The target is a dienelactone hydrolase domain-containing protein from Silvanigrellales, and the sequence shown may be just one domain of it.

Target: MSTPSWRLRMKTMDIEYRVDDTLCRGYLVEPNAQGAKLPGIIFYTDFWGVTERQKKTAEKLANMGAVVLVADMYGNQQCGKTFEDSGRLMNSVIKDNAVYKNRIVTPFELLKKNLHVNQNKLFSIGYCFGGASSLMLARIGEGLTGAISLHGLLTSHIRVSANKKMPKLLVLHGAQDPLVSDQDIKSFNEEMQGCHADYTFISFGNCKHAFSNAEAEENNMTSYSYSADKRSDVYIRQFLTENF

The binder is a 126-residue nanobody (VHH), starting from: EVQLLESGGGLVQPGGSLRLSCAASGFDSFFFLESWVRQAPGKGPEWVSGIILASGRTYYADSVQGRFTISRDNSKNTLYLQMNSLRAEDTAVYYCARFLYSKFDPARKRKVIDSRGQGTLVTVSS

Folding the sequences together gives this model.
Amino acid sequence: MSTPSWRLRMKTMDIEYRVDDTLCRGYLVEPNAQGAKLPGIIFYTDFWGVTERQKKTAEKLANMGAVVLVADMYGNQQCGKTFEDSGRLMNSVIKDNAVYKNRIVTPFELLKKNLHVNQNKLFSIGYCFGGASSLMLARIGEGLTGAISLHGLLTSHIRVSANKKMPKLLVLHGAQDPLVSDQDIKSFNEEMQGCHADYTFISFGNCKHAFSNAEAEENNMTSYSYSADKRSDVYIRQFLTENF
Amino acid sequence: EVQLLESGGGLVQPGGSLRLSCAASGFDSFFFLESWVRQAPGKGPEWVSGIILASGRTYYADSVQGRFTISRDNSKNTLYLQMNSLRAEDTAVYYCARFLYSKFDPARKRKVIDSRGQGTLVTVSS
């Protein structure tokens, strides 16, 4: 006997869905729940797309006892080959607000309909571009229990209304991230206070963008932090499991 | 496709001011350092100032710090450079350009991204 039942082999598969006219291929990870319904997690990738590294991150999340769907933001599971290529892919989605909203919401609605998912326990998580996407789902989506963002942009042209009941939020931020200003943080806090969100904001004092990505290039914008990465794992696990 | 159009250059006396504009269309990236680069006659290109689209953080070359102010109007997709206390050594053709912030190093000569057209000439002369 090598593995407890809660650590049984996970079923992984690509699942196809359409967003408008674009064929997308999400990456679905289902742990064996022996008939029980599990929490669902929608996973929004960084701007590289659905890479092997992020598939492994999704599997790690699923091993906590959740069904995880990695959204395909770009269609056909395209991944950027260079920083510039990834930038073009990301821009093709975000340049049109309706396209971006549909790329976020459609896979989330698919996850809700999964036969192994408990529709009352739905979460989002995202990294970089995906962090902003996770927070966007929190602003525009329905039925989300919690949302997690790591080193994502905080502000949005789409502001949450005072009447919106926000999911619980966990934001993990690098204090030296050049893509997020002090004014962005202030604006985010004002927005979340205005709708009375239950949110936790953690700022890692010496971290830049992509602090959780061990493959990040060391440069002016990005830098990996082992300690922040491991602390993030602890905070993410606590946030998810206390609300499962 | 990105298209960049500079304007606002001209002849000005030392100590004077000019405001340059760069109208942009097409692709934007939160990761760009949108920049002004200048090239004086017979010299290589010199990065002058930049602003990060995502955050609005600004950066300046030492040669212009305190005299030039970069700004951006996101609603007009237009980059500005307010140049005050101009000196003869500020005479150059000024171009707008985009660089990846992750690879920014003002000490290195960078390939100038084609800024469309010929830039805008600033002449500072008595």
């Amino acid at each position: 006997m090598s593995t407890p039942s809660w650590r049984l082999r996970m079923k992984t598969m690509d699942i196809e869905y359409r967003v408008d006219d674009t064929l997308c291929r999400g990456y679905l990870v289902e742990p064996n729940a022996q008939g029980a319904k599990l929490p669902g997690i929608i996973f929004y990738t960084d701007f590289w797309g659905v890479t092997e590294r992020q598939k492994k991150t999704a599997e790690k999340l699923a091993n906590m006892g959740a069904v995880v769907l990695v959204a395909d933001m770009y269609g056909n599971q395209q991944c950027g080959k260079t920083f510039e290529d990834s930038g073009r892919l990301m821009n093709s989605v975000i340049k049109d607000n309706a396209v971006y909203k549909n790329r976020i919401v459609t896979p989330f609605e698919l996850l809700k309909k999964n036969l192994h998912v408990n529709q009352n326990k739905l979460f989002s998580i995202g990294y970089c571009f995906g962090g902003a996407s996770s927070l966007m789902l929190a602003r525009i989506g329905e039925g989300l229990t919690g949302a997690i963002s790591l080193h994502g942009l905080l502000t949005s042209h789409i502001r949450v209304s005072a009447n919106k009941k926000m999911p619980k939020l966990l934001v993990l931020h690098g204090a030296q991230d050049p893509l997020v200003s002090d004014q962005d943080i202030k604006s985010f806090n004002e927005e979340m206070q205005g709708c009375h969100a239950d949110y936790t904001f953690i700022s890692f004092g010496n971290c830049k963008h992509a602090f959780s990505n061990a493959e990040a290039e060391e440069n002016n914008m990005t830098s990996y932090s082992y300690s922040a990465d491991k602390r993030s794992d602890v905070y993410i696990r606590q946030f998810l499991t206390e609300n499962f | 496709e990105v298209q960049l159009l500079e304007s606002g250059g001209g002849l000005v006396q030392p100590g004077g001011s000019l405001r340059l504009s760069c109208a942009a269309s097409g692709f934007d990236s939160f990761f760009f350092l949108e920049s002004w680069v200048r090239q004086a006659p017979g010299k290589g290109p010199e990065w002058v100032s930049g602003i990060i689209l995502a955050s609005g953080r600004t950066y300046y070359a030492d040669s212009v710090q305190g005299r030039f102010t970069i700004s951006r109007d996101n609603s007009k997709n237009t980059l500005y450079l307010q140049m005050n206390s101009l000196r003869a050594e500020d005479t150059a053709v000024y171009y707008c350009a985009r660089f990846l912030y992750s690879k920014f190093d003002p000490a290195r000569k960078r390939k100038v991204i084609d800024s469309r057209g010929q830039g805008t000439l600033v002449t500072v002369s008595s």

The site combines target helix residues, including Phe83, Glu84 and Met90, with loop residues, including Phe47, Leu153, Asp177 to Ser181 and Asn219 to Met221. Numbering is sequential along each chain, with no antibody scheme. Nothing here is measured in an assay: all structures and effects on binding are a model's predictions. Each mutant is made from, and compared with, the best design so far, called the parent.

## Mutant 1: R57F

Q: What does R57F in CDR2 do?

A: It gives a large predicted loss. The parent's Arg57 rests against target Pro178 and hydrogen-bonds to the backbone of Val180. A phenyl ring cannot make that bond, but the mutant cannot be placed reliably on the target, so the cause is uncertain. The parent stays.

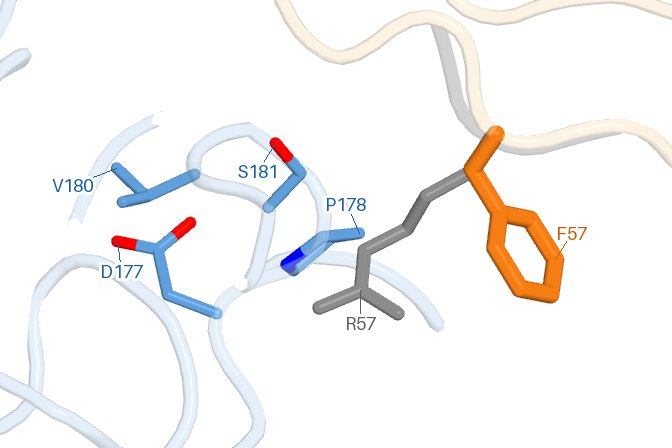
R57F laid onto the parent's pose near target Pro178 and Val180, with the old side chain gray, the new one orange and target residues blue. Only one of the repeated predictions is pictured each time, with dashes for its possible hydrogen bonds; the text counts only contacts that most of the models share.

## Mutant 2: Y101H, S102N

Q: How do Y101H and S102N in CDR3 fare together?

A: They are expected to hurt badly and are dropped. In the parent, Tyr101 lies against target Pro178, Asn220 and Met221, and Ser102 touches Met221. No dependable pose emerges for the mutant, and neither substitution can be blamed alone.

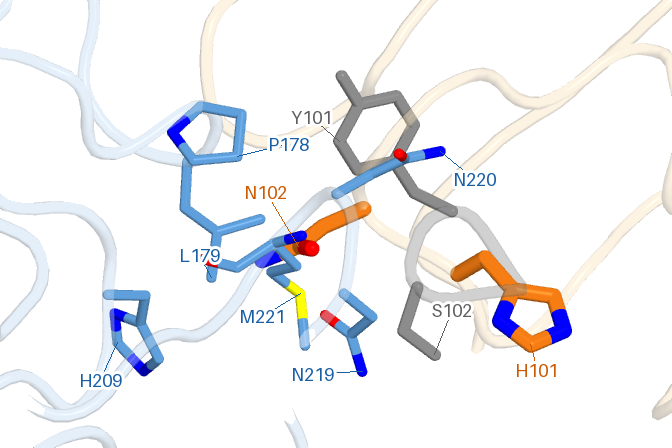
Y101H and S102N laid onto the parent's pose near target Pro178, Asn220 and Met221.

## Mutant 3: I52V, S102W

Q: What about I52V in CDR2 with S102W in CDR3?

A: This is a far poorer predicted binder, so the parent stays. Valine shortens a side chain that touches target Pro178, while tryptophan adds considerable bulk near Met221. Either might spoil the fit, but the mutant's placement is too uncertain to tell.

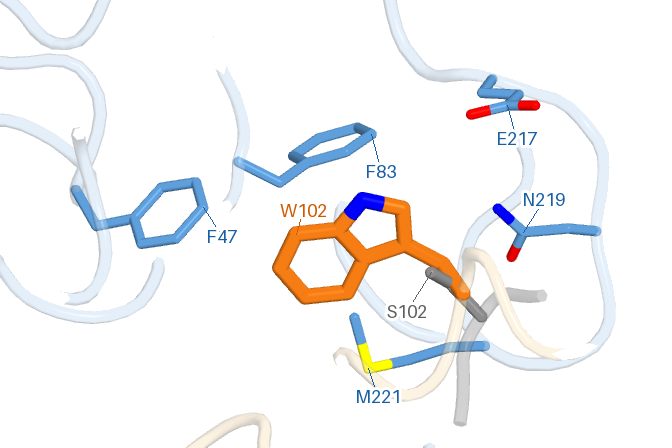
S102W with target Phe47, Phe83 and Met221.

## Mutant 4: F30I, F99G

Q: What follows from F30I in CDR1 and F99G in CDR3?

A: The modelled interaction gets stronger, and this mutant becomes the parent. Binder Phe30 contacts target Ile94 and Leu153, whereas the smaller, branched Ile30 meets Met90, another hydrophobic partner. Position 99 makes no lasting target contact as either residue, though glycine could alter the loop's flexibility. The credit belongs to the pair.

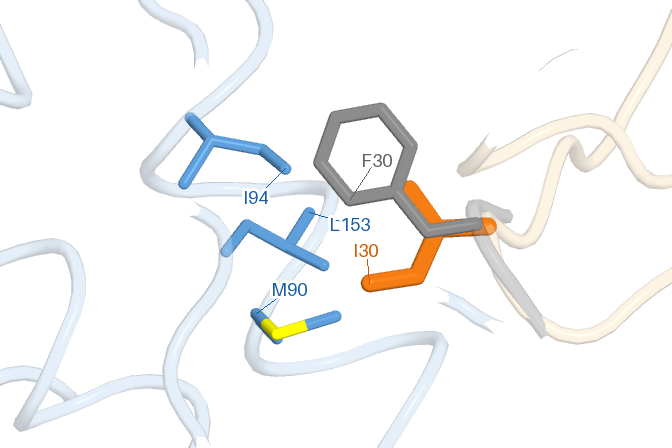
F30I with target Met90, Ile94 and Leu153.

## Mutant 5: L100N, Y101T

Q: How does CDR3 respond to L100N and Y101T?

A: The pair is predicted to be harmless, but is not kept. Asn100 touches target Phe83 as the leucine does. Thr101 retains target Pro178 and Met221 but loses the tyrosine's packing and backbone hydrogen bond with Asn220. New contacts may compensate: binder Ile30 reaches target Leu153, and binder Ser102 reaches target Asn219.

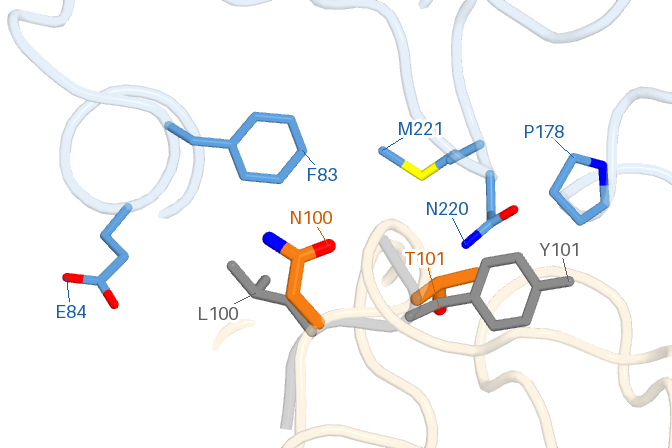
L100N and Y101T with target Phe83, Pro178, Asn220 and Met221.

## Mutant 6: K111L

Q: What is the effect of K111L in CDR3?

A: It is expected to help and is carried forward. A positive side chain becomes a hydrophobic one, but neither stays in touch with the target, so the contacts do not explain the result.

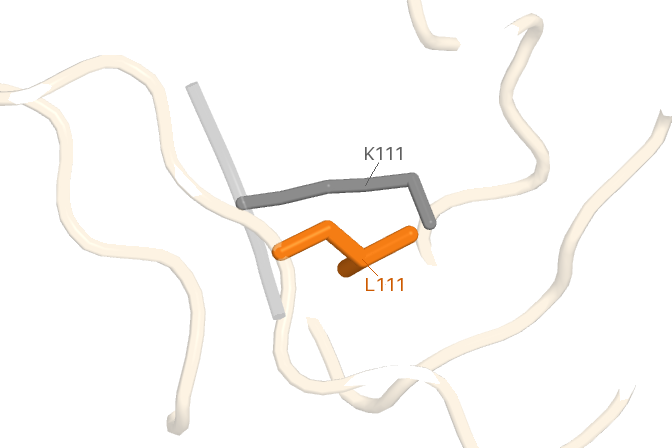
K111L, with no target residue close enough to be drawn.

## Mutant 7: S102H

Q: What happens with S102H in CDR3?

A: It brings a predicted gain and joins the parent. Ser102 touches only target Met221, while His102 also reaches Phe83. The imidazole ring plausibly spans the space between these side chains, which serine is too short to do.

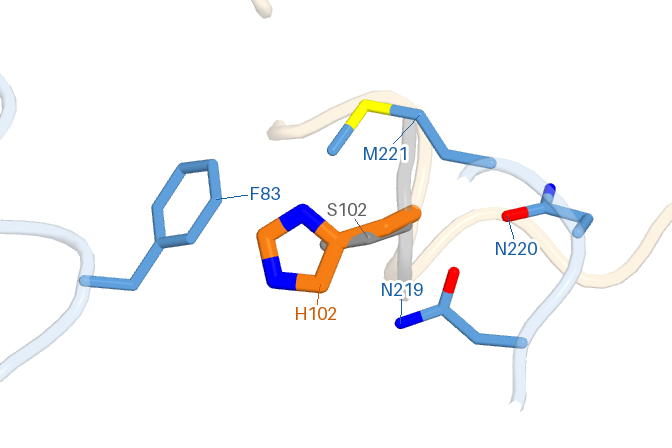
S102H with target Phe83 and Met221.

## Mutant 8: R57F

Q: What does R57F do in the current parent?

A: Predicted binding is about unchanged, and Arg57 stays. Phe57 gives up the hydrogen bond to target Val180 but lies against Pro178, Val180 and Ser181, so that bond appears dispensable here. The contrast with mutant 1 suggests that the substitutions adopted since then make the interface more tolerant.

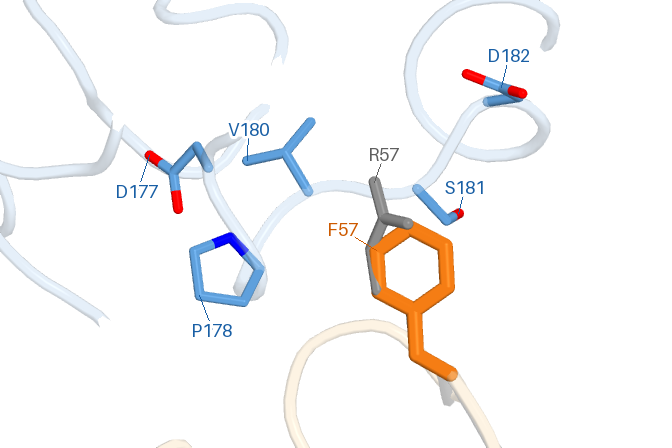
R57F with target Pro178, Val180 and Ser181.

## Mutant 9: R57K, Y101F

Q: What comes of R57K in CDR2 with Y101F in CDR3?

A: The modelled interaction holds roughly steady, and the parent stays. Lys57 still touches target Pro178 and Ser181, but hydrogen-bonds to the backbone of Asp177 instead of Val180. Phe101 preserves the tyrosine's contacts, including the backbone hydrogen bond with target Asn220, so the hydroxyl seems to add little.

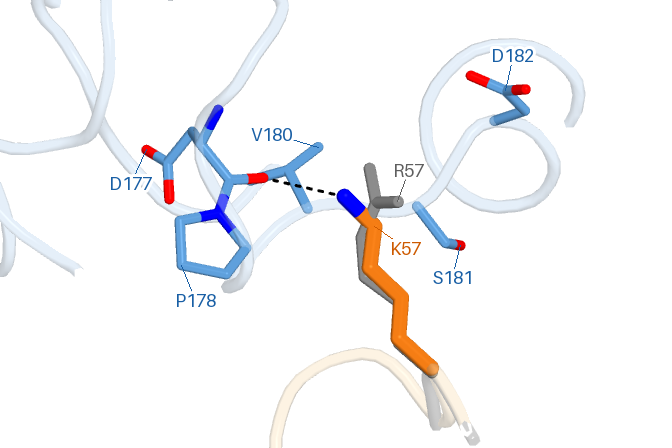
R57K with target Asp177, Pro178, Val180 and Ser181.

## Mutant 10: A54Y, H102G

Q: How do A54Y in CDR2 and H102G in CDR3 fare?

A: They are predicted to be very harmful and are discarded. Tyrosine may crowd the spot where Ala54 meets target Leu179, and glycine removes the ring that touches target Phe83 and Met221. With no trustworthy pose for the mutant, both explanations remain tentative.

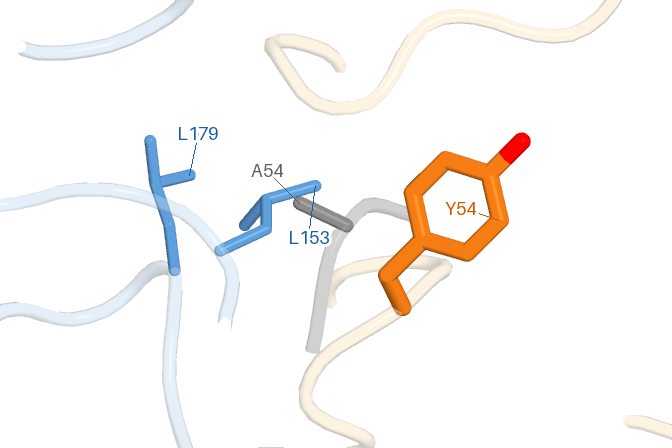
A54Y with target Leu153 and Leu179.

## Mutant 11: F31G, H102A

Q: What about F31G in CDR1 with H102A in CDR3?

A: The modelled interaction gets much weaker, so neither is kept. Binder Phe31 nestles among target Phe47, Phe83, Met90, Leu179 and Met221, a hydrophobic cluster well suited to an aromatic ring. Gly31 holds none of these contacts, while Ala102 keeps Met221 but loses Phe83. Both substitutions may contribute.

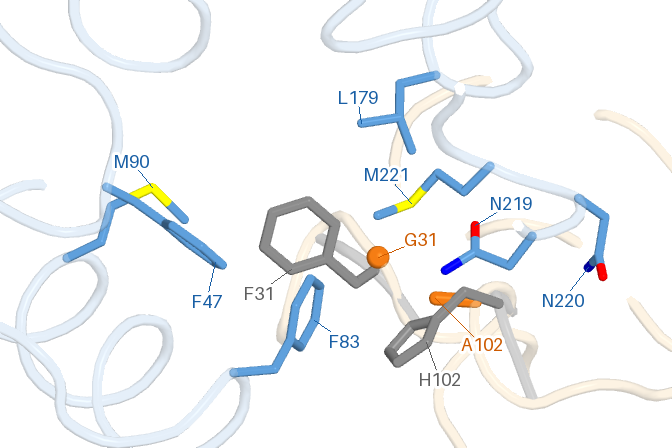
F31G and H102A with target Phe47, Phe83, Met90, Leu179 and Met221.

## Mutant 12: S55Q

Q: What does S55Q in CDR2 do?

A: It causes a large predicted loss, and Ser55 stays. The serine hydrogen-bonds to the backbone of target Pro178 and sits against Leu179, Val180 and Ser181. Glutamine is also polar but may be too long for this close fit, although the model finds no reliable pose to confirm that.

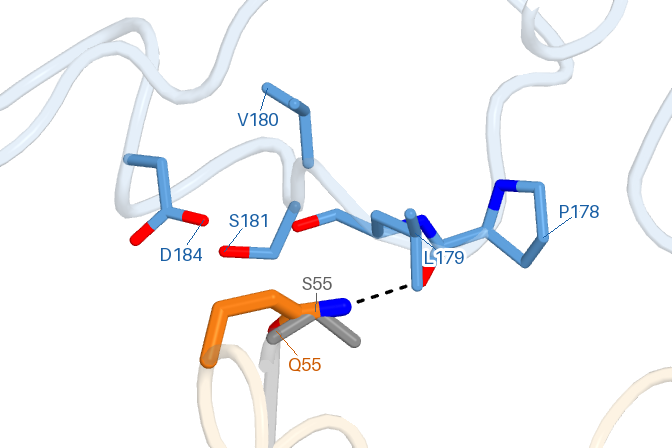
S55Q with target Pro178, Leu179, Val180 and Ser181.

## Mutant 13: H102A

Q: How does H102A in CDR3 fare alone?

A: It is expected to hurt and is not adopted. Alanine touches target Met221 but not Phe83, which supports a role for the histidine's reach. The predicted loss is smaller than in mutants 10 and 11, pointing to an added cost from F31G and, less directly, A54Y.

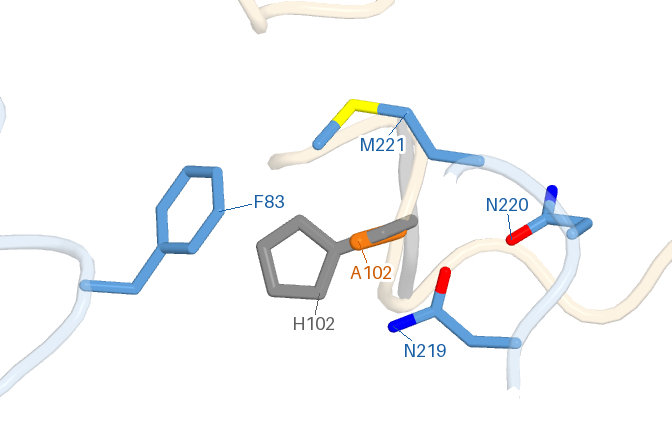
H102A with target Phe83 and Met221.

## Mutant 14: A54I

Q: What is the effect of A54I in CDR2?

A: The mutant is a poorer predicted binder, so Ala54 stays. Isoleucine keeps target Leu179 and adds Leu153, yet the extra contact does not pay off. Space may be limited here, which would also fit the result with tyrosine.

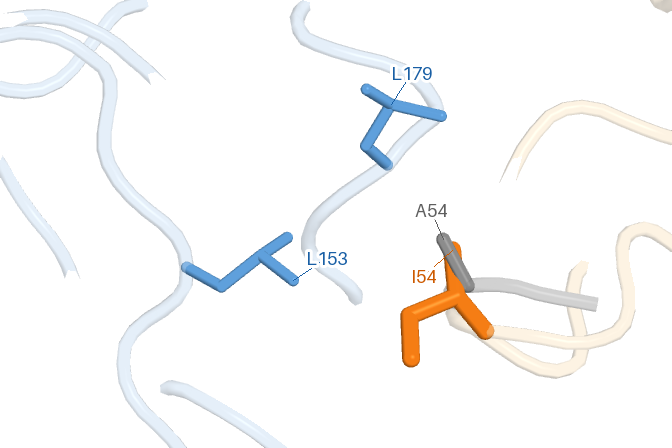
A54I with target Leu153 and Leu179.

## Mutant 15: H102N, K103H

Q: What happens with H102N and K103H in CDR3?

A: The pair is predicted to be harmful and is dropped. Asn102 still contacts target Phe83 and Met221. The parent's Lys103 forms a salt bridge with target Glu84, which the shorter, mostly neutral His103 only grazes. Losing that charge pair is a plausible cause, though asparagine may also pack less well than a ring.

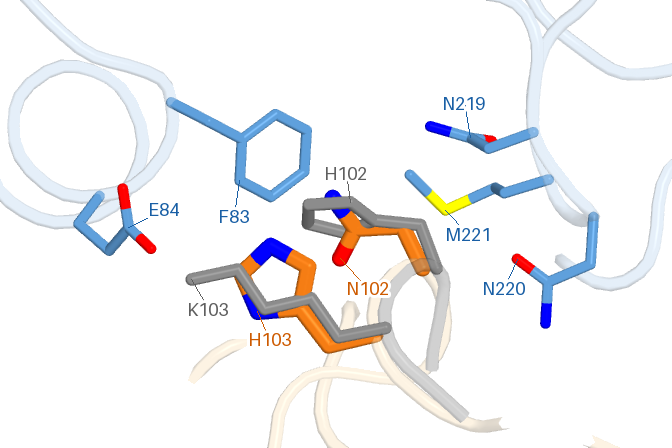
H102N and K103H with target Phe83, Glu84 and Met221.

## Mutant 16: Y101F, H102A

Q: What do Y101F and H102A in CDR3 do together?

A: They give a predicted loss, and the parent stays. Phe101 maintains the contacts with target Pro178, Asn220 and Met221, while Ala102 again falls short of Phe83. Since H102A alone has a similar outcome, it probably accounts for this one.

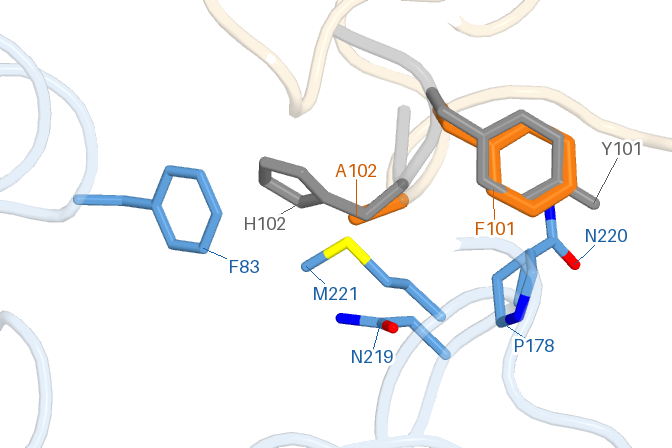
Y101F and H102A with target Phe83, Pro178, Asn220 and Met221.

## What the predictions favor

The best design is mutant 7, which carries F30I, F99G, S102H and K111L. It is a far better predicted binder than the start, and its interface is modelled with confidence.

Final sequence: EVQLLESGGGLVQPGGSLRLSCAASGFDSIFFLESWVRQAPGKGPEWVSGIILASGRTYYADSVQGRFTISRDNSKNTLYLQMNSLRAEDTAVYYCARGLYHKFDPARKRLVIDSRGQGTLVTVSS

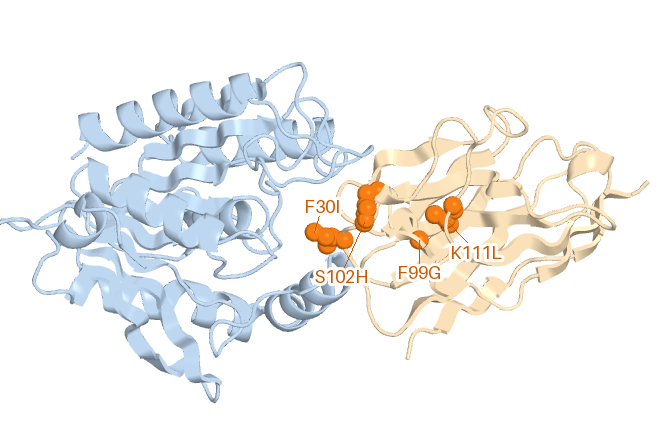
The whole final complex, with the target pale blue, the binder pale orange and side chains that differ from the start as orange spheres.

In CDR1, the predictions favor a large hydrophobic ring, Phe31, in the target cluster around Phe83, Met90 and Leu179. In CDR2, they favor small residues against the target's Pro178 to Ser181 loop: alanine at 54 and a hydrogen-bonding serine at 55. In CDR3, they favor His102 spanning target Phe83 and Met221, and probably a positive charge at 103 facing Glu84. Binder Ile30 and Gly99 are supported only as a pair, and Leu111 for reasons the contacts do not reveal.

Binder positions 57 and 101 are more permissive in the later parents, where 57 accepts phenylalanine and, in paired substitutions, 57 accepts lysine and 101 phenylalanine or threonine. The predictions argue against enlarging positions 54 or 55, stripping the ring from 31 or 102, and assuming that a substitution tolerated in one parent is safe in another.